Client: The target is a bacterial four helix bundle protein: MPSDLKQRTKAFALRIIRLYSALPNTTVAQVLGKQILRSGTSVGAHYREAHRARSTAEFVSKLNGGLQELEETNYWLELLAESETIEPSRLNPLSQEAGELTAIFVTLVKNAKNNEPA

The starting minibinder is: MKNLSVEEKRKLIEERIKANPKKFKSVLFETIIANGKVKLHVVKITRNNSPGPIPVQAKTEDKALDKALEVIEWLE

This is the structural model for those sequences.
Amino acid sequence: MPSDLKQRTKAFALRIIRLYSALPNTTVAQVLGKQILRSGTSVGAHYREAHRARSTAEFVSKLNGGLQELEETNYWLELLAESETIEPSRLNPLSQEAGELTAIFVTLVKNAKNNEPA
Amino acid sequence: MKNLSVEEKRKLIEERIKANPKKFKSVLFETIIANGKVKLHVVKITRNNSPGPIPVQAKTEDKALDKALEVIEWLE
């Protein structure tokens, strides 16, 4: 059975939501928090669209959208950590999961391209 | 696989990224250290027109570099 990426990306989205809820009520934290909230929760949405794709081209396109959201999420995580908006050690597990999901999405795109129907 | 050293693989990755500026903006090589020991090697590939990196991670530098070369090929 393939990995349950619907559940895993949903769990990631919920962790992003909990991160947002834990951020301080400063302007920087709220501005950065809203950015990561949008990008981080959109990863699962793109995956679910890819899951419903009716062609390899559509599947690849939707996965690339999810990959772009992960790239953006990685940037917001860097800013949160480097600005000291939140203690960097509190971000480490989420940042590691973001990196793992990024690698998975790249692999999914590769495999879809290599396994095109004849 | 060719018998490229780690240093030769890093140089090849840098050359591939610089040769394709329409697709790639930069690459960064990092290590994550915990308890005085290297835990992960990370190759951060940043695509052009993207604000954030694709982090390619592995427990050894050789594996991280091999994975990074594969990712670069697929993103080209």

Consultant: All structures and binding changes here are computed predictions, unconfirmed by measurement.

Client: What does K44L do in the first round?

Consultant: It underperforms the starting design, our baseline, in silico. Lys44, on the binder's second strand, forms a salt bridge with target Glu78. Leucine has no charge to offer, which may be why the variant has no reliable pose.

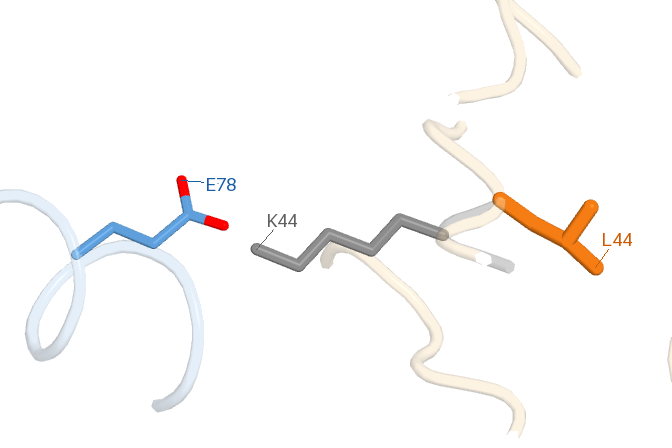
K44L overlaid near target Glu78, with the old side chain gray, the new one orange and target residues blue. The close-ups each come from a single predicted structure, whose polar contacts are dashed; the description keeps to bonds found in a majority of the models.

Client: What about P53Y with Q57D?

Consultant: The pair underperforms in silico. In the binder's loop, Pro53 makes a backbone hydrogen bond to target Asn74 and rests against Asn74 and Glu78, while Gln57 on the third strand grazes target Gly99 and Glu100. The variant's placement is uncertain, and neither mutation can be blamed alone.

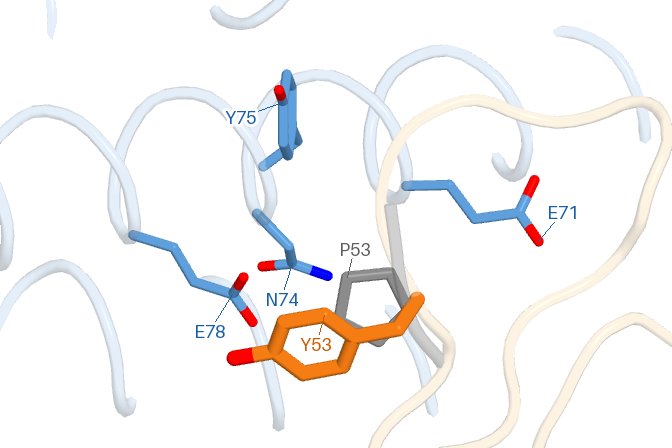
P53Y overlaid near target Glu71, Asn74, Tyr75 and Glu78.

Client: And R47L with G52K?

Consultant: This also underperforms in silico, with no dependable pose. Leucine cannot keep the salt bridge from Arg47, on the binder's second strand, to target Glu71. Lysine may also crowd the loop where Gly52 skims target Glu71 and Tyr75.

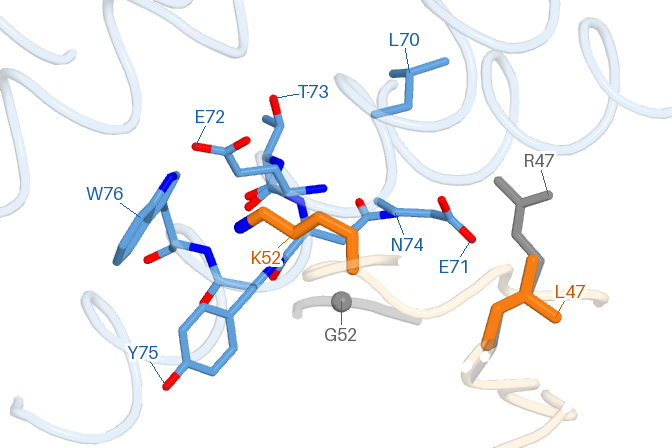
R47L and G52K overlaid near target Glu71, Glu72 and Tyr75.

Client: How do S50P and P51W fare together?

Consultant: They underperform in silico. In the binder's loop, Ser50 hydrogen bonds to target Glu71 and Pro51 lies against target Glu72. Losing the hydroxyl or adding a bulky ring could spoil that fit, but the new contacts cannot be placed.

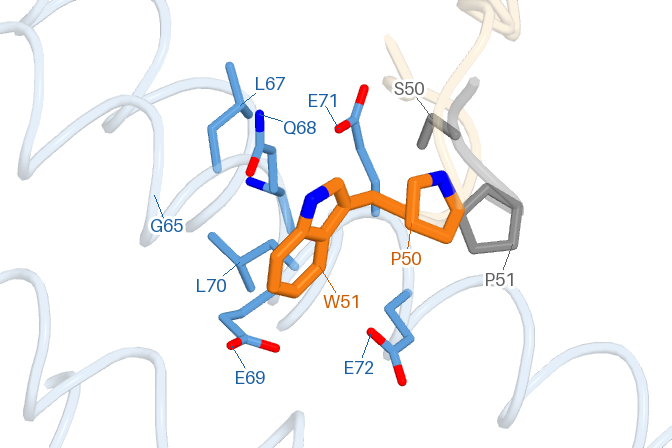
S50P and P51W overlaid near target Gln68, Glu71 and Glu72.

Client: What happens with R47G and I54T?

Consultant: In silico, the variant underperforms. It gives up the arginine that pairs with target Glu71, and Ile54, which sits on the third strand against target Glu71 and Thr102, becomes smaller and more polar. No convincing pose emerges, so the starting design remains the baseline.

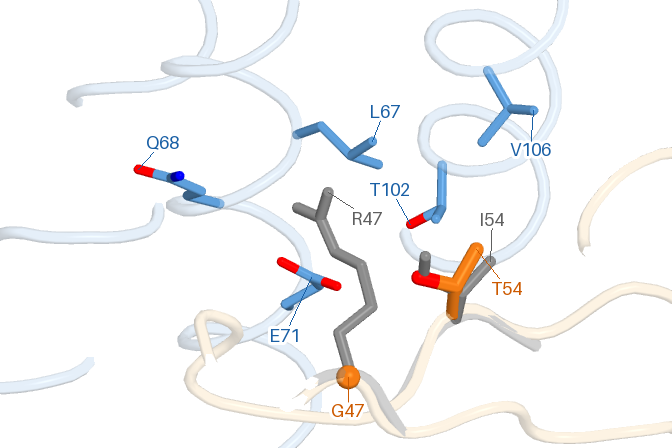
R47G and I54T overlaid near target Glu71, Thr102 and Val106.

Client: What about L28K with A34E?

Consultant: This pair outperforms by a wide margin in silico and becomes the baseline. Neither position, both on the binder's first strand, had a consistent contact before. Now Glu34 hydrogen bonds to target Asn92, and Lys28 brushes target Glu78 and Glu82. Binder Pro51 also gains packing against target Glu71, and binder Ile54 against target Val106. Longer, charged side chains plausibly suit this polar surface, though the round cannot divide the credit.

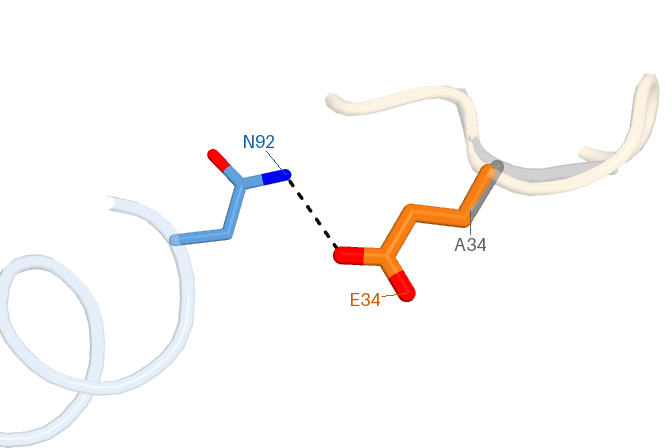
A34E beside target Asn92.

Client: How does K39R compare with that baseline?

Consultant: It underperforms heavily in silico. At this second-strand position, lysine and arginine both only graze target Gln96, so the contacts do not explain the drop.

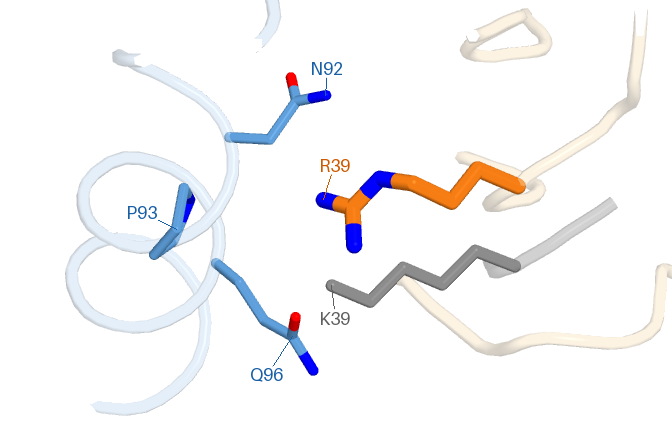
K39R with target Asn92, Pro93 and Gln96.

Client: And E34P?

Consultant: In silico, it underperforms by a lot. Proline leans on target Gln96 in place of glutamate's hydrogen bond to Asn92. Binder Val71 gains contact with target Val106, but binder Pro51 loses its packing against target Glu71, and binder Gln57 loses a hydrogen bond to the target's Gln96 backbone. Proline, lacking a backbone NH, may distort the strand.

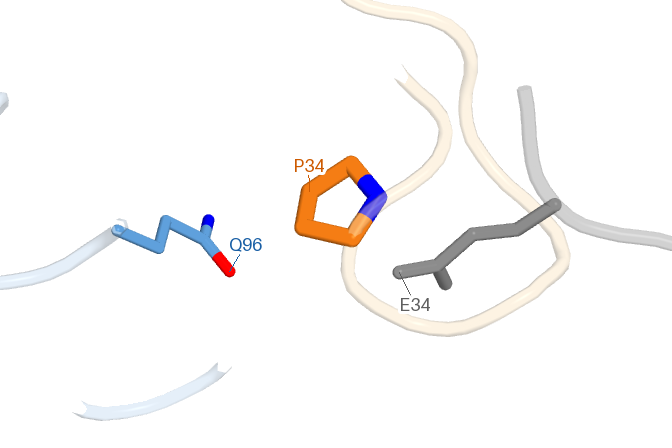
E34P beside target Gln96.

Client: What does R47A do alone?

Consultant: It sharply underperforms in silico. Alanine cannot form the salt bridge to target Glu71, and the binder has no clear placement. As a single mutation, it suggests that this charge pair is an anchor.

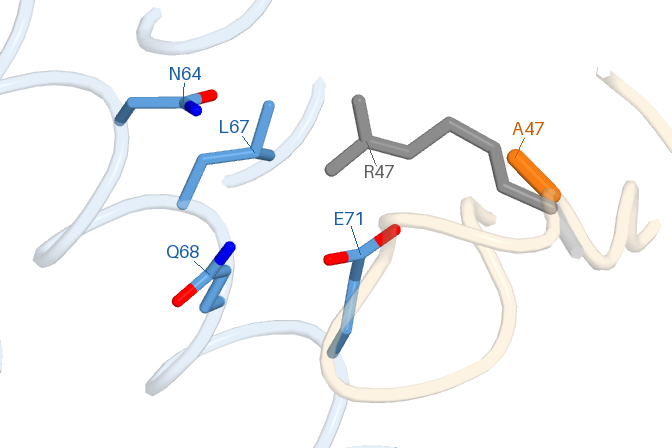
R47A overlaid near target Leu67, Gln68 and Glu71.

Client: And A19K with R47D?

Consultant: They underperform severely in silico, leaving the pose unresolved. Ala19, in the binder's first helix, has no regular target contact. Aspartate at 47 would put a negative charge near target Glu71, a likely cause, although A19K is not tested separately.

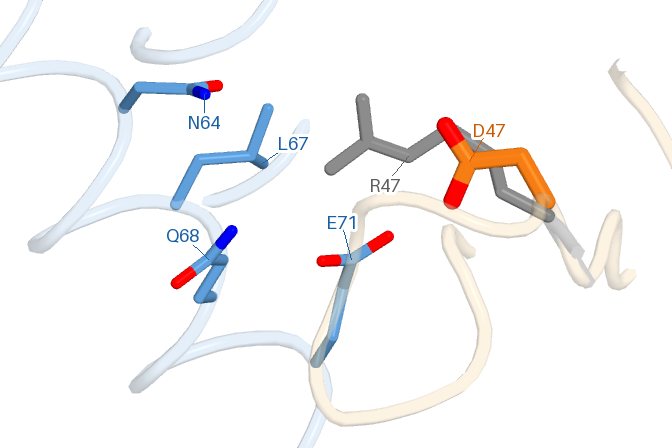
R47D overlaid near target Leu67, Gln68 and Glu71.

Client: How does G52A fare?

Consultant: It greatly underperforms in silico. Binder Gly52 lightly touches target Glu71, Glu72 and Tyr75, and with alanine there is no trustworthy pose. Perhaps even a methyl group is too large, or the loop needs backbone angles that favor glycine.

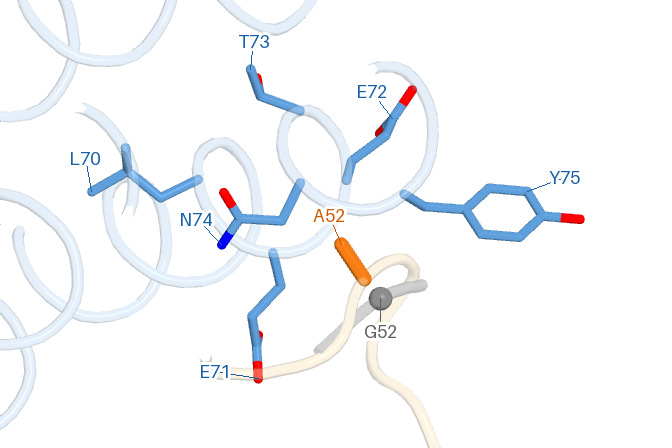
G52A overlaid near target Glu71, Glu72 and Tyr75.

Client: What about L40R?

Consultant: It outperforms in silico and joins the baseline. Leu40, on the binder's second strand, rests against target Gln96. Arginine keeps that packing and adds a hydrogen bond to the same residue, while binder Glu34 gains packing against target Asn92. A long side chain with a polar tip seems well matched to the glutamine's amide.

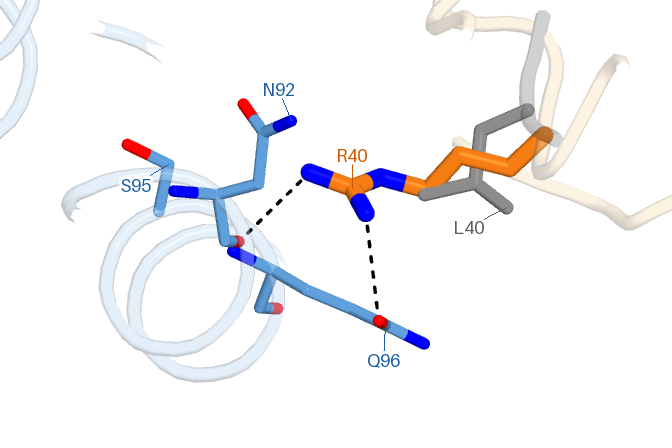
L40R with target Asn92, Ser95 and Gln96.

Client: What comes of R47H with G52R?

Consultant: The combination underperforms markedly in silico and has no settled pose. Histidine, shorter and mostly neutral, is probably a poor partner for target Glu71. An arginine replacing the glycine beside target Glu71 and Tyr75 does not compensate, and may crowd the loop.

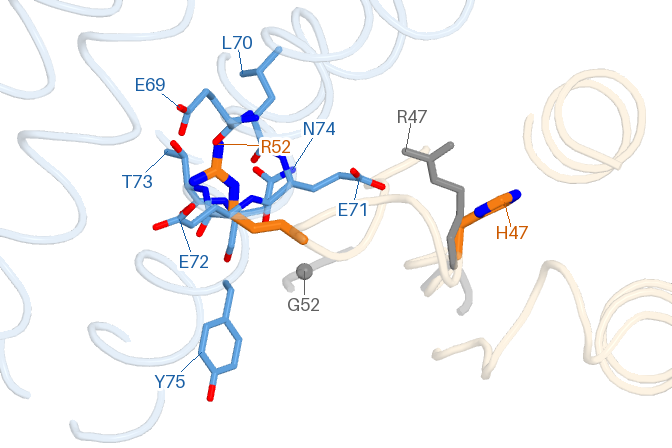
R47H and G52R overlaid near target Glu71, Glu72 and Tyr75.

Client: And R47N with P55H?

Consultant: In silico, these underperform by a wide margin. Asparagine removes the charge facing target Glu71, and histidine replaces Pro55, which nestles on the third strand against target Asn74, Gly99 and Thr102. The pose is uncertain, and losing Arg47 could alone account for the result.

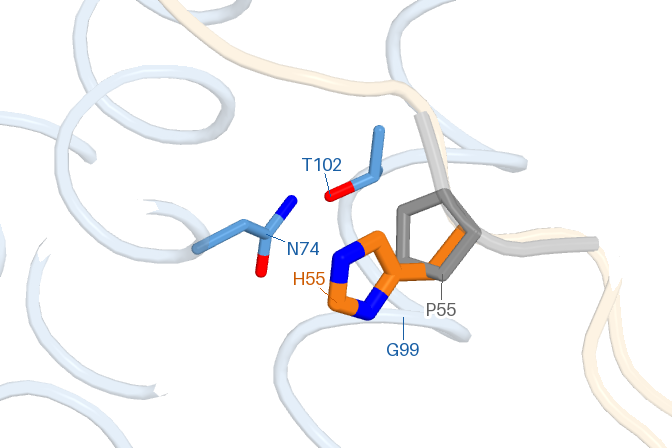
P55H overlaid near target Asn74, Gly99 and Thr102.

Client: What does Q57H do?

Consultant: It underperforms steeply in silico. Binder Gln57 hydrogen bonds to the target's Gln96 backbone and packs against Gln96 and Gly99. Histidine only skims target Ser95, Gln96 and Gly99, presumably because its ring cannot reproduce that bonding geometry.

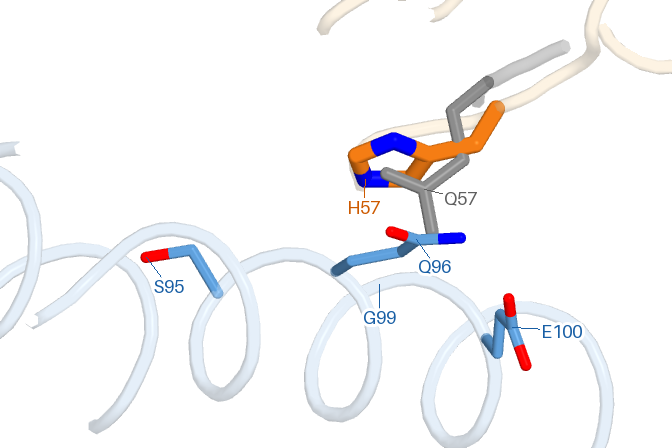
Q57H with target Ser95, Gln96, Gly99 and Glu100.

Client: How about V56L?

Consultant: It outperforms in silico and is carried into the baseline. Val56, on the binder's third strand, has no lasting target contact, whereas leucine just reaches target Ala103. Binder Trp74 also gains packing against target Thr107. The longer hydrophobic side chain may help this part of the interface settle.

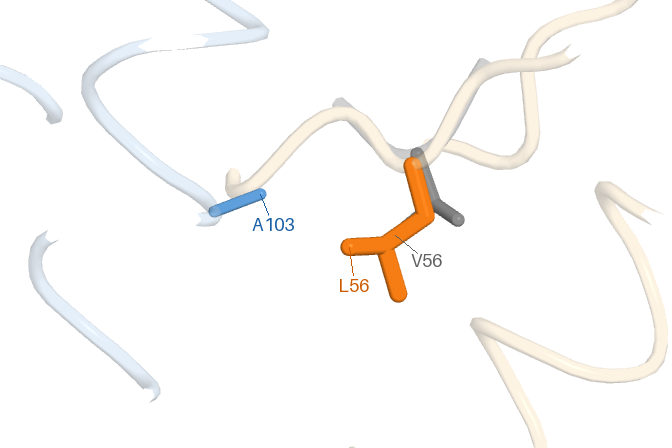
V56L beside target Ala103.

Client: And G52H with W74R?

Consultant: Together they underperform heavily in silico, with no credible pose. Trp74, in the binder's second helix, lies against target Thr107 and Lys110, and arginine could repel that lysine. But histidine also replaces the sensitive glycine near target Glu71 and Tyr75, so the blame is unclear.

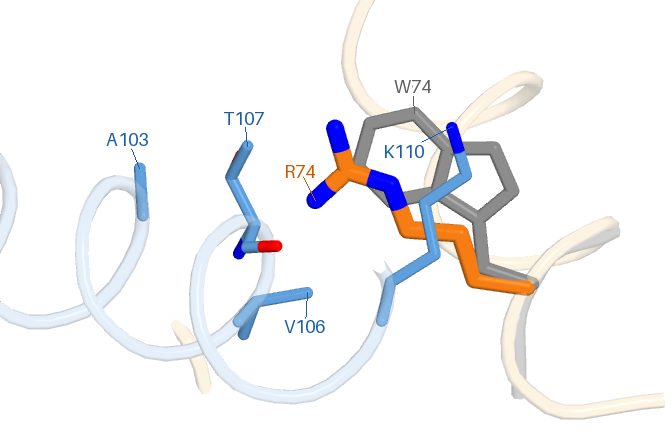
W74R overlaid near target Val106, Thr107 and Lys110.

Client: What happens with Q57N?

Consultant: It underperforms in silico. Asparagine keeps the amide but is one carbon shorter, apparently too short to bond with the target's Gln96 backbone. It merely brushes target Gln96, Gly99 and Glu100, and binder Trp74 loses its packing against target Thr107.

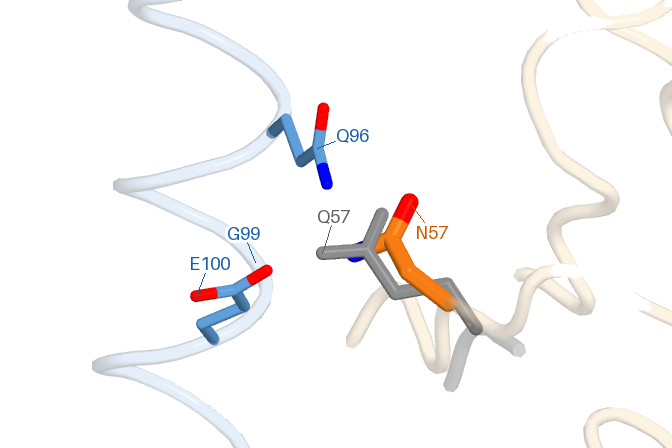
Q57N with target Gln96, Gly99 and Glu100.

Client: And I32W?

Consultant: In silico, it underperforms by a large margin. Ile32, on the binder's first strand, grazes target Asn92, while tryptophan makes no consistent contact. So small a loss hardly explains the result, though the bulky ring might disturb the binder's own fold.

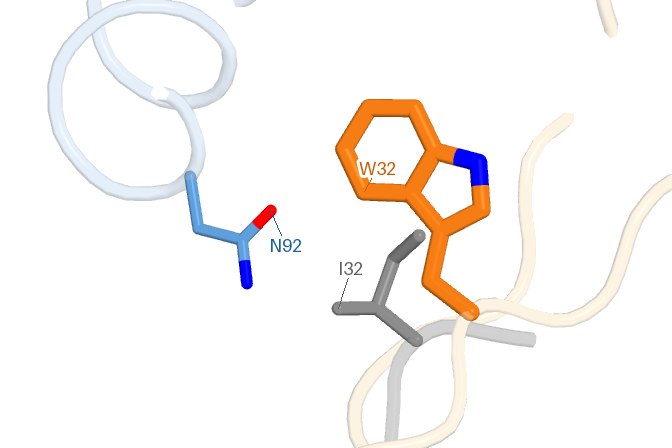
I32W beside target Asn92.

Client: Which design is best overall?

Consultant: The one carrying L28K, A34E, L40R and V56L, which far outperforms the start in silico and has a confidently predicted interface: MKNLSVEEKRKLIEERIKANPKKFKSVKFETIIENGKVKRHVVKITRNNSPGPIPLQAKTEDKALDKALEVIEWLE

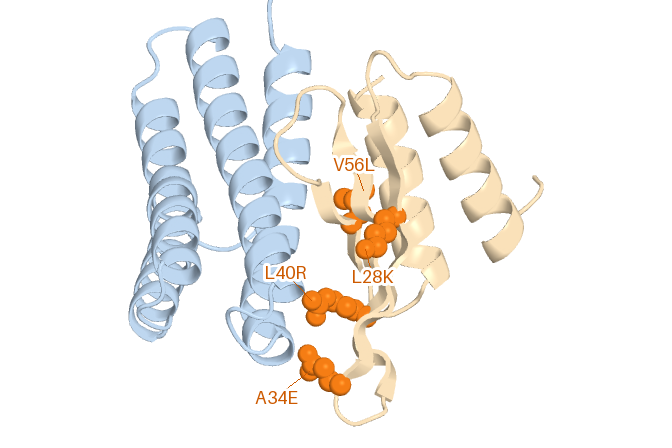
The final complex, with the target pale blue, the binder pale orange and side chains that differ from the start as orange spheres.

Client: So what does this target want from a binder?

Consultant: The predictions favor positive charges facing its glutamates, with binder Arg47 on target Glu71 and binder Lys44 on target Glu78. They also favor polar side chains long enough to hydrogen bond: binder Glu34 to target Asn92, binder Arg40 to target Gln96, and binder Gln57 to that residue's backbone. Glu34 arrives together with Lys28, whose own share is unknown.

The favored binder keeps glycine at 52, with hydrogen bonds from Ser50 and Pro53 and compact packing from Pro51, Ile54 and Pro55. Its Leu56 reaches toward target Ala103, and its Trp74 covers target Thr107 and Lys110. Of these binder positions, only 52 and 56 are tested singly.

The predictions argue against removing either salt bridge, enlarging Gly52, putting proline at 34, or replacing Gln57 with histidine or asparagine. They also disfavor arginine at 39 and tryptophan at 32, so a position with little target contact is not necessarily free to change.